# Shaping a nanobody against a PLA2c domain-containing protein

The target is a PLA2c domain-containing protein from Hucho hucho.

Target sequence: MASKEKIQLVDAGLKINSPYPPVLRTSRDVDLIISLDFSEGDPFETVISAKEYARQQKVPFPPVKESVREEKDHPRDCYVFEGRRPEEPTIMHMPLFNLQNCQGEEEIKKEREKYTTFQQHYGAPEIEHLLKKAKDNLKNNKCRILEQILLAVRRRKNRKFVAQ

Starting nanobody: QVQLQESGGGLVQAGGSLRLSCAASGRILFIIAMGWFRQAPGTEREFVAAIILSGGRTYYADSVKGRFTISIDKAKNTVYLQMNSLKPEDTAVYYCAANIFEIDLDVYDYWGQGTQVTVSS

Folding the sequences together gives this model.
């Protein structure tokens, strides 16, 4: 029987907006990482650094092609780095400023510069703007996120039946 | 159904310090940001400080910059507001708030009950 989406989602190992090193140290219990990237510059620096950390620590990590950095100045709004083995988590990586929510590279650059300086006068309007961009990215990818959550539930079930 | 519990409020003399705490509990999926707001009688609620969980960026209202510091203990899901050099005009009810996405991907703002801070001359 197809389980109700709500019940199966509770069983998934989901980590949201978490720093990579702690999450990767417990990756056997994590099937899906959703990364809302608020990086000031290269939106792929954190995921590439996480890949290198995982290699050094010999922990599971999905394939991430270095060539993704060629899109650093014009990123898409969502990247899925699928785990190939049951022990590898899948990563949904969502750059804050992207081609879907900005008009080209110039707007992306301007938005990044606005929020990268040590401007100690940021107020509520700036926070609301950042959160609205993140909210829109999630809404624009709602179907993809739900699909990945379902796949993560399936991977967790497969790990329990196979690994034991 | 997220619960935010503030603590640490009270009475303090001008020039003194307080540290507010806000513990988040319940079904806290997709926490993006947490912050503090305040409201004095007869005024609109105003922004005080916020922290973005990814990357740890912090934001402050001009009126508290240099005196207040926001921080987070992610292991405890607890946000702190260190308030130094307090002034009588800092007297207000302080509210913790979180910006959270639920499974249906709607954005919800969750608020605590508030904690009173009173700064006497």
């Amino acid at each position: 029987m197809a389980s109700k989406e709500k019940i199966q989602l509770v069983d998934a190992g989901l980590k949201i907006n978490s720093p990579y090193p702690p999450v990767l140290r417990t990756s056997r219990d994590v099937d899906l990482i959703i990364s809302l990237d608020f990086s000031e510059g290269d939106p792929f620096e954190t995921v590439i650094s996480a890949k290198e950390y995982a290699r050094q620590q010999k922990v599971p990590f999905p394939p991430v092609k270095e060539s993704v950095r060629e899109e650093k100045d014009h990123p898409r709004d969502c990247y899925v780095f699928e785990g190939r083995r049951p022990e590898e988590p899948t990563i949904m990586h969502m750059p804050l400023f992207n081609l879907q929510n900005c008009q080209g590279e110039e707007e992306i650059k301007k938005e990044r510069e606005k929020y990268t300086t040590f401007q100690q006068h940021y107020g509520a309007p700036e926070i609301e703007h950042l959160l609205k961009k993140a909210k829109d990215n999630l809404k624009n990818n709602k179907c993809r996120i739900l699909e990945q959550i379902l796949l993560a539930v399936r991977r967790r079930k497969n790990r329990k039946f196979v690994a034991q | 159904q997220v619960q935010l519990q503030e603590s640490g409020g009270g009475l303090v003399q001008a020039g003194g310090s307080l540290r507010l705490s806000c513990a988040a509990s319940g079904r806290i999926l997709f926490i993006i940001a947490m912050g503090w707001f305040r409201q004095a009688p007869g005024t609109e609620r105003e922004f005080v400080a916020a922290i973005i969980l990814s990357g740890g960026r912090t934001y402050y209202a001009d009126s508290v910059k240099g005196r207040f510091t926001i921080s987070i203990d992610k292991a405890k899901n607890t946000v702190y507001l260190q308030m130094n050099s307090l002034k009588p005009e800092d007297t207000a009810v302080y509210y913790c708030a979180a910006n959270i996405f639920e499974i249906d991907l709607d954005v919800y703002d969750y608020w605590g009950q508030g904690t009173q801070v009173t700064v006497s001359s």

All structures and outcomes here are computed predictions, untested by experiment.

## Around the CDR loops

The first variant, p.Arg57Lys in the nanobody's CDR2 (numbered sequentially along the chain), ranks worse than the starting design, our initial reference. Arg57 hydrogen-bonds to the backbone of target Phe38, whereas with lysine the nanobody has no reliably predicted placement. Both are positively charged, so arginine's reach or its extra hydrogen-bond donors may matter in this setting.

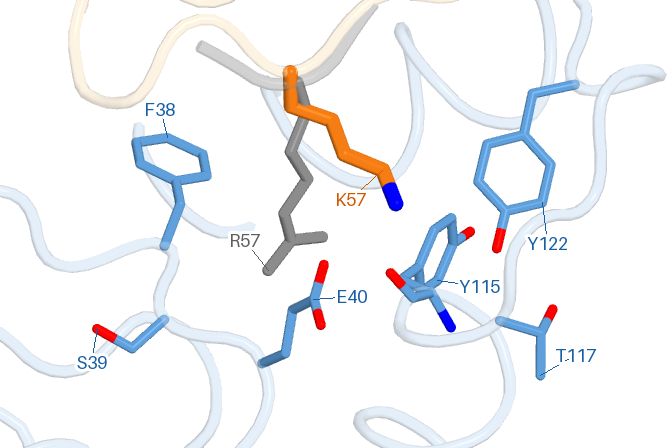
p.Arg57Lys overlaid on the reference pose, with the old side chain gray, the new one orange, and target residues including Phe38 and Glu40 blue. In every panel, a dashed line is a polar contact in that particular model; only those that persist from model to model count as bonds in the text.

In CDR1, p.Phe30Ser is predicted to weaken binding. Phe30 rests against target Ile16, and the serine variant's position on the target is uncertain. A small hydroxyl side chain probably cannot replace the ring's hydrophobic surface.

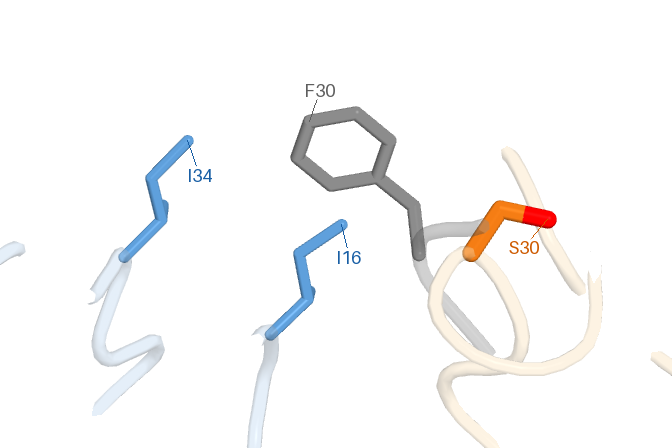
p.Phe30Ser overlaid on the reference pose, with target Ile16 and Ile34.

Reversing a CDR3 charge with p.Asp106Arg gives a predicted loss. Asp106 has no consistent partner in the reference, and the variant yields no dependable complex, so the contacts leave this result unexplained.

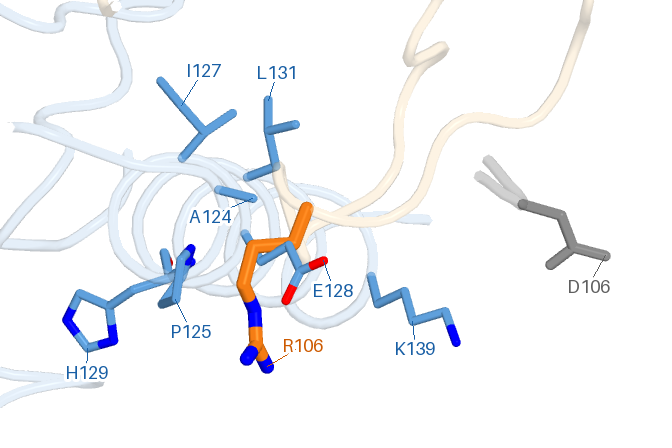
p.Asp106Arg superimposed on the reference pose, with target residues including Glu128, Leu131 and Lys139.

Back in CDR2, p.Arg57Tyr is predicted to impair binding. Where arginine bonds to the backbone of target Phe38, tyrosine leaves the whole docking arrangement in doubt. Its rigid ring may be unable to put a donor in the same place.

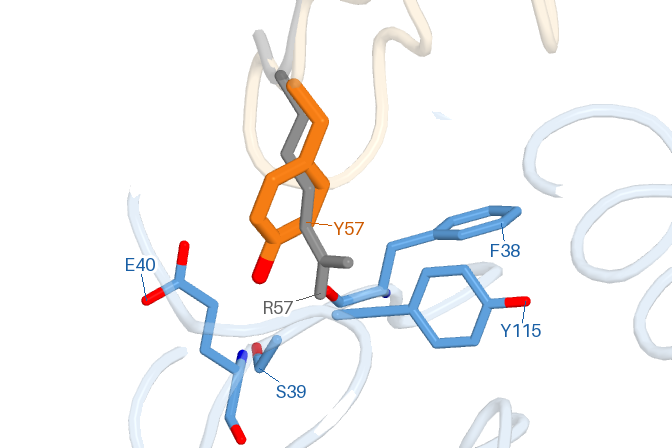
p.Arg57Tyr overlaid on the reference pose, with target Phe38, Ser39, Glu40 and Tyr115.

Also in CDR2, p.Leu53Thr brings a large predicted gain and becomes the reference. Leu53 only grazes target Asn17, and Thr53 has no lasting contact, but the nanobody's Phe30 now packs against Asn17. The smaller, more polar residue may give CDR1 room to settle against the target.

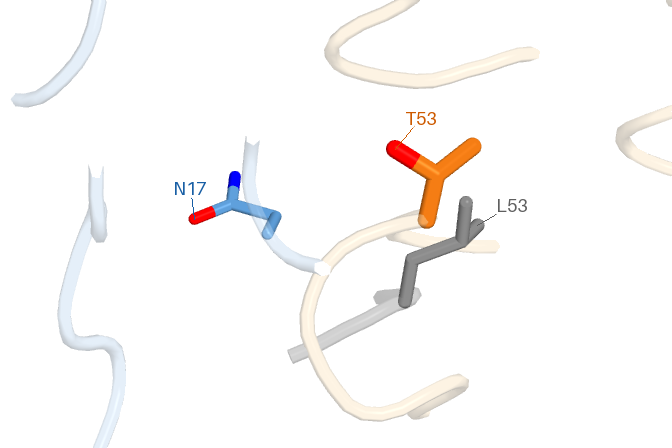
p.Leu53Thr beside target Asn17.

## Hydrophobic side chains in CDR1 and CDR3

With Thr53 in place, the CDR1 change p.Ile32Gln ranks far worse. Ile32 just brushes Leu131 and Leu138 on a target helix, yet the glutamine variant cannot be placed with confidence. An amide may be costly among leucines, whose side chains offer it no hydrogen bonds.

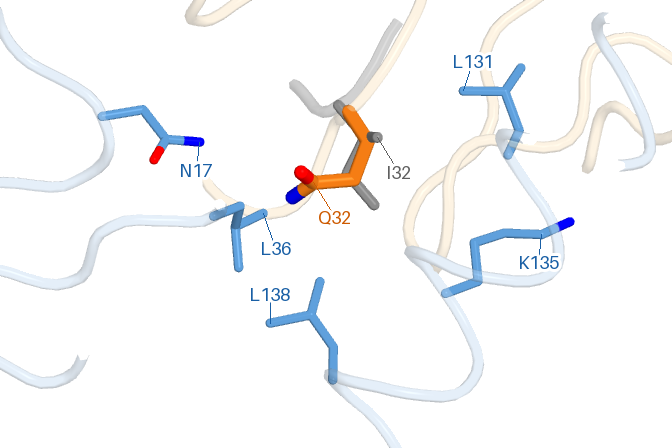
p.Ile32Gln superimposed on the reference pose, with target residues including Leu36, Leu131 and Leu138.

In the same loop, p.Leu29Ser is predicted to be very harmful. Leu29 lies against target Leu9 and Ile16, while no clear binding mode emerges with serine. The likely cost is the loss of nonpolar cover for these aliphatic side chains.

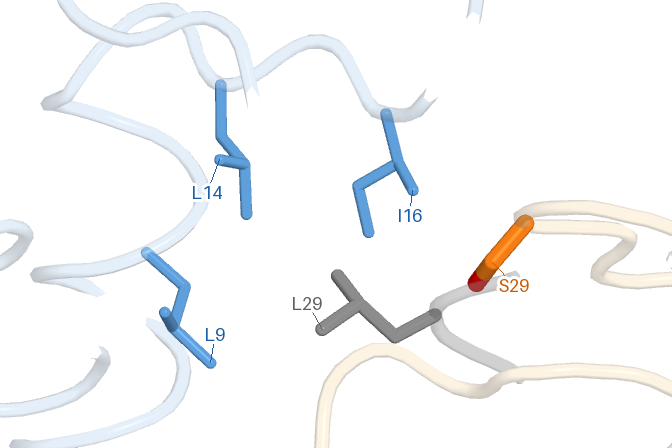
p.Leu29Ser with target Leu9, Leu14 and Ile16.

The CDR3 change p.Phe101His produces a large predicted loss. Phe101 sits against target Leu138, and histidine leaves the complex poorly defined. Since histidine is also aromatic, but smaller and more polar, a ring alone seems insufficient here.

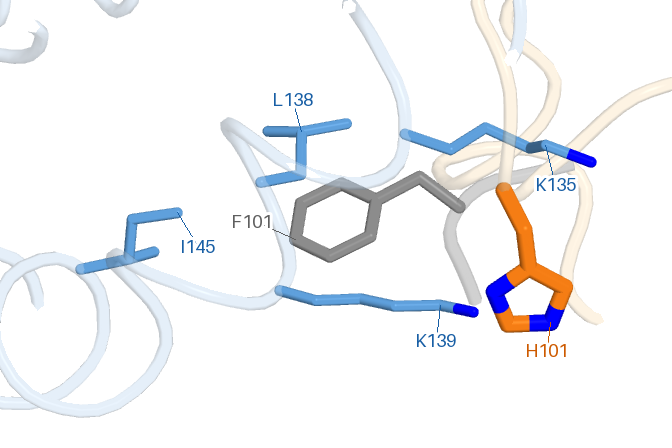
p.Phe101His overlaid on the reference pose, with target Lys135, Leu138, Lys139 and Ile145.

Further along CDR3, p.Tyr108Glu ranks better and joins Thr53 in the reference. Neither residue at position 108 keeps a contact with the target. Elsewhere, nanobody Tyr59 gains a hydrogen bond to the backbone of target Tyr115 and packing against Thr117 and Leu130, while nanobody Asn99 stops packing against target Lys135. The benefit appears indirect, and the contacts do not show how it arises.

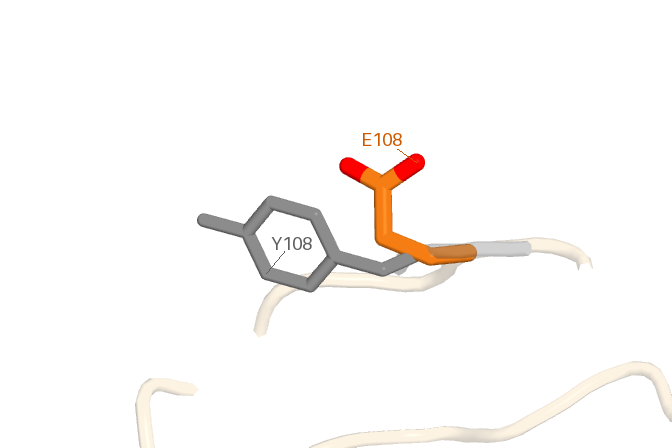
p.Tyr108Glu, with no target residue near enough to draw.

Against this new reference, p.Leu105Ile in CDR3 is predicted to weaken binding. Leu105 spans target Lys142, Ile145, Leu146 and Ile149, but isoleucine reaches only Lys142 and Ile145. Nanobody Phe37 also loses target Ala124, and Tyr59 loses its bond to target Tyr115 and its packing against Thr117. Branching closer to the backbone probably fits this helical surface less well, despite similar hydrophobicity.

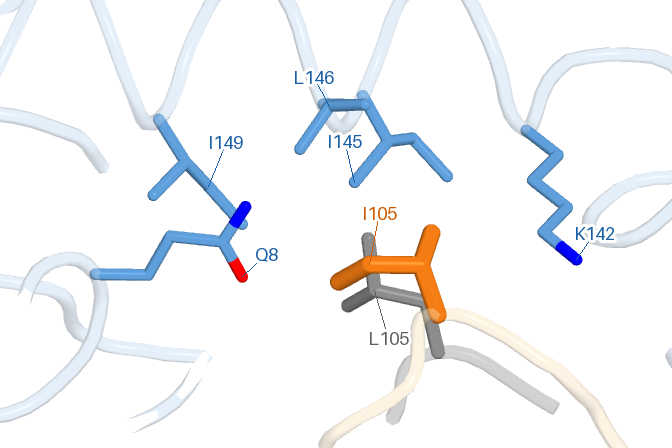
p.Leu105Ile with target residues including Lys142, Ile145, Leu146 and Ile149.

The CDR3 change p.Phe101Met is predicted to be harmless, ranking about level with the reference, and is not kept. Phe101 by now touches target Ile16, Leu138 and Ile145, while methionine retains only Leu138. Alongside the earlier histidine result, this suggests that nonpolar contact with Leu138 matters more than aromaticity.

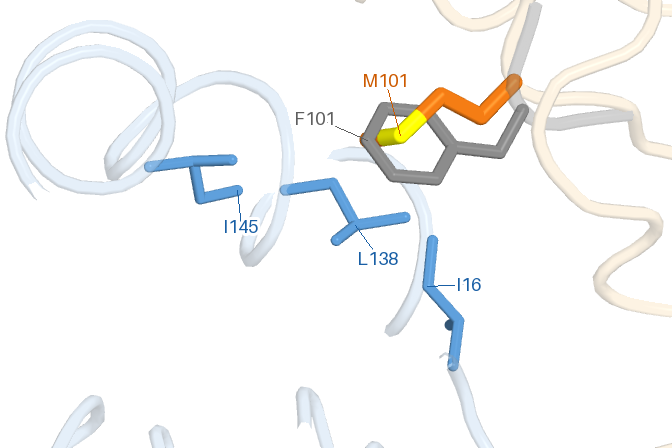
p.Phe101Met with target Ile16, Leu138 and Ile145.

In CDR1, p.Phe30Gln ranks worse. Phe30 covers target Ile16, Asn17 and Leu36, whereas glutamine holds only Ile16. Nanobody Lys65 picks up target His121, but the Phe37 contact with target Ala124 disappears, as do the hydrogen bonds from Ser54 and Tyr59 to target Asn17 and Tyr115. Like serine before it, glutamine seems a poor substitute for a broad hydrophobic ring.

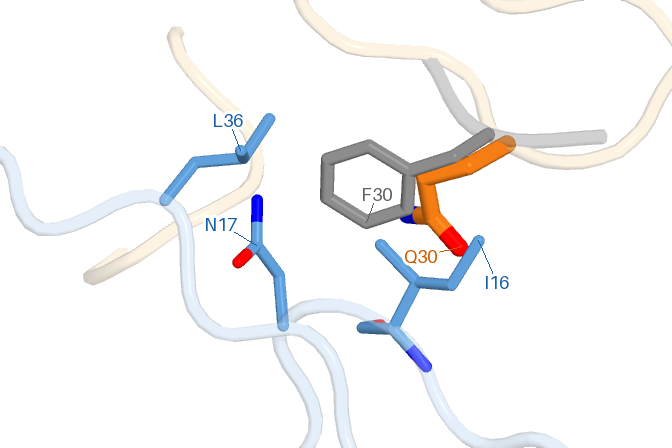
p.Phe30Gln with target Ile16, Asn17 and Leu36.

Near the start of CDR3, p.Asn99Leu is predicted to strengthen binding and is carried into the reference. Asn99 only skims target Leu131 and Lys135, while leucine packs against both. It plausibly suits the nonpolar surface formed by Leu131 and the hydrocarbon stem of Lys135. The gain comes even though nanobody Arg57 loses its packing against target Glu40.

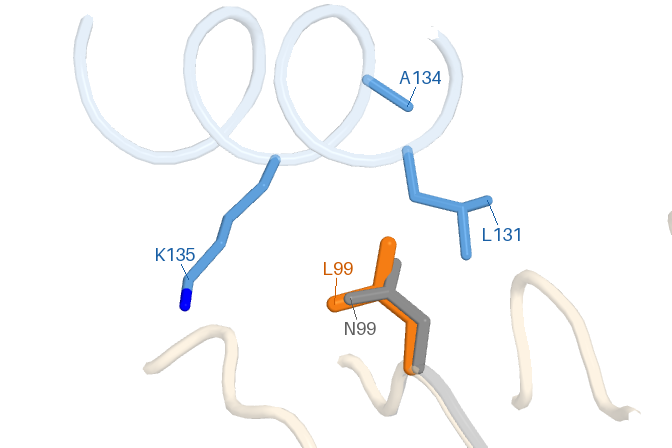
p.Asn99Leu with target Leu131, Ala134 and Lys135.

Swapping isomers in CDR3 with p.Ile103Leu leaves the ranking essentially unchanged, so Ile103 stays. Both residues lean on target Leu9, suggesting that this contact is less sensitive to branching than the one at nanobody position 105.

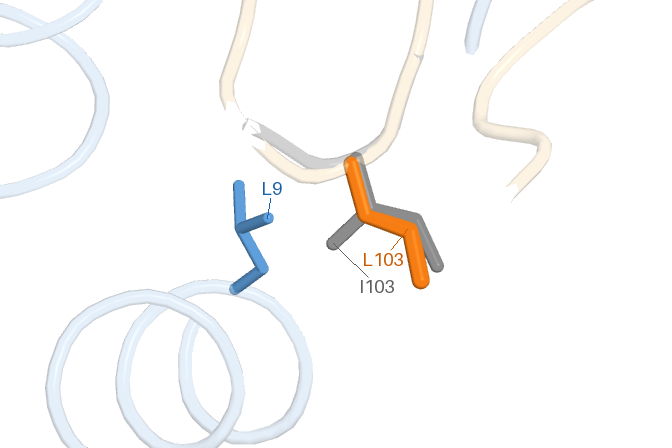
p.Ile103Leu beside target Leu9.

## Where CDR2 meets the target's loops

Tried on the current reference, p.Arg57Lys is predicted to be neutral, and arginine is retained. Arg57 now forms a salt bridge with target Glu40. Lysine preserves that bridge, packs against target Glu40 and Thr117, and hydrogen-bonds to the Tyr115 backbone. The same change ranks worse in the starting design, where arginine bonds to target Phe38, so lysine may be adequate once the role is mainly charge pairing.

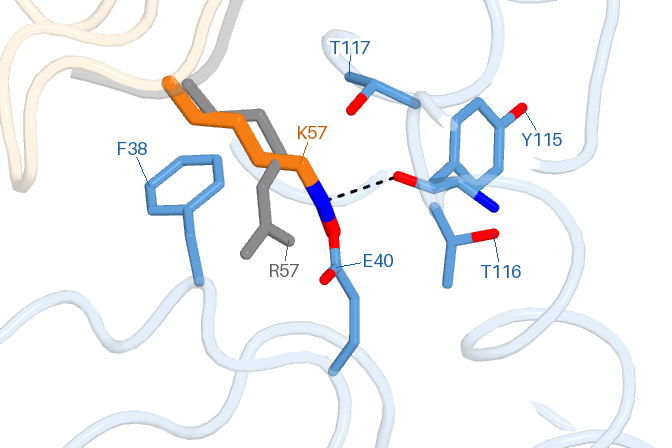
p.Arg57Lys with target Phe38, Glu40, Tyr115, Thr116 and Thr117.

## The interface as a whole

The best design combines p.Leu53Thr, p.Tyr108Glu and p.Asn99Leu. It ranks far better than the start, and its interface is predicted with confidence.

Final nanobody: QVQLQESGGGLVQAGGSLRLSCAASGRILFIIAMGWFRQAPGTEREFVAAIITSGGRTYYADSVKGRFTISIDKAKNTVYLQMNSLKPEDTAVYYCAALIFEIDLDVEDYWGQGTQVTVSS

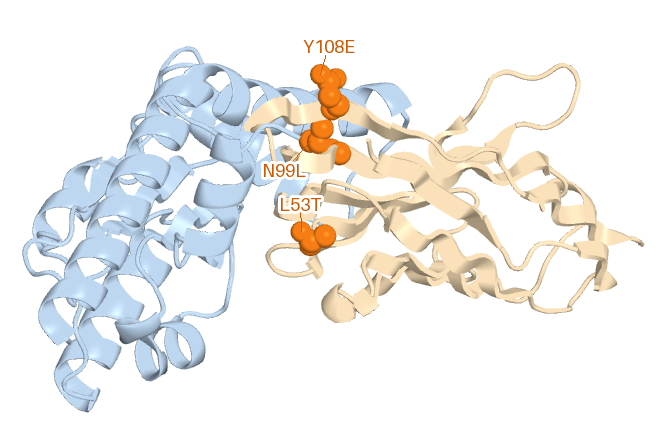
The final complex, with the target pale blue, the nanobody pale orange and the side chains that differ from the start as orange spheres.

The predictions favor a binder with broad hydrophobic coverage. In CDR1, that means Leu29 and a bulky Phe30 over target Ile16, with Ile32 against target Phe38 and Leu138. In CDR3, it means Leu99 on target Leu131 and Lys135, phenylalanine or methionine at 101 on target Leu138, and isoleucine or leucine at 103 on target Leu9. Position 105 prefers leucine, which reaches along the target helix from Lys142 to Ile149.

Polar residues complete the modelled interface. A positive side chain at nanobody position 57 pairs with target Glu40, Tyr59 bonds to the backbone of target Tyr115, and Asp106 and Asp109 form salt bridges with target Lys142 and Lys135, respectively. Framework Phe37 and Phe47 add packing around target Ala124, though they, like Tyr59 and Asp109, are never varied. Threonine at 53 and glutamate at 108 are favored without steady contacts of their own.

The predictions argue against polar replacements at nanobody positions 29, 30, 32 and 101, and against isoleucine at 105. At least in the starting design, they also disfavor arginine at 106 and either tyrosine or lysine at 57.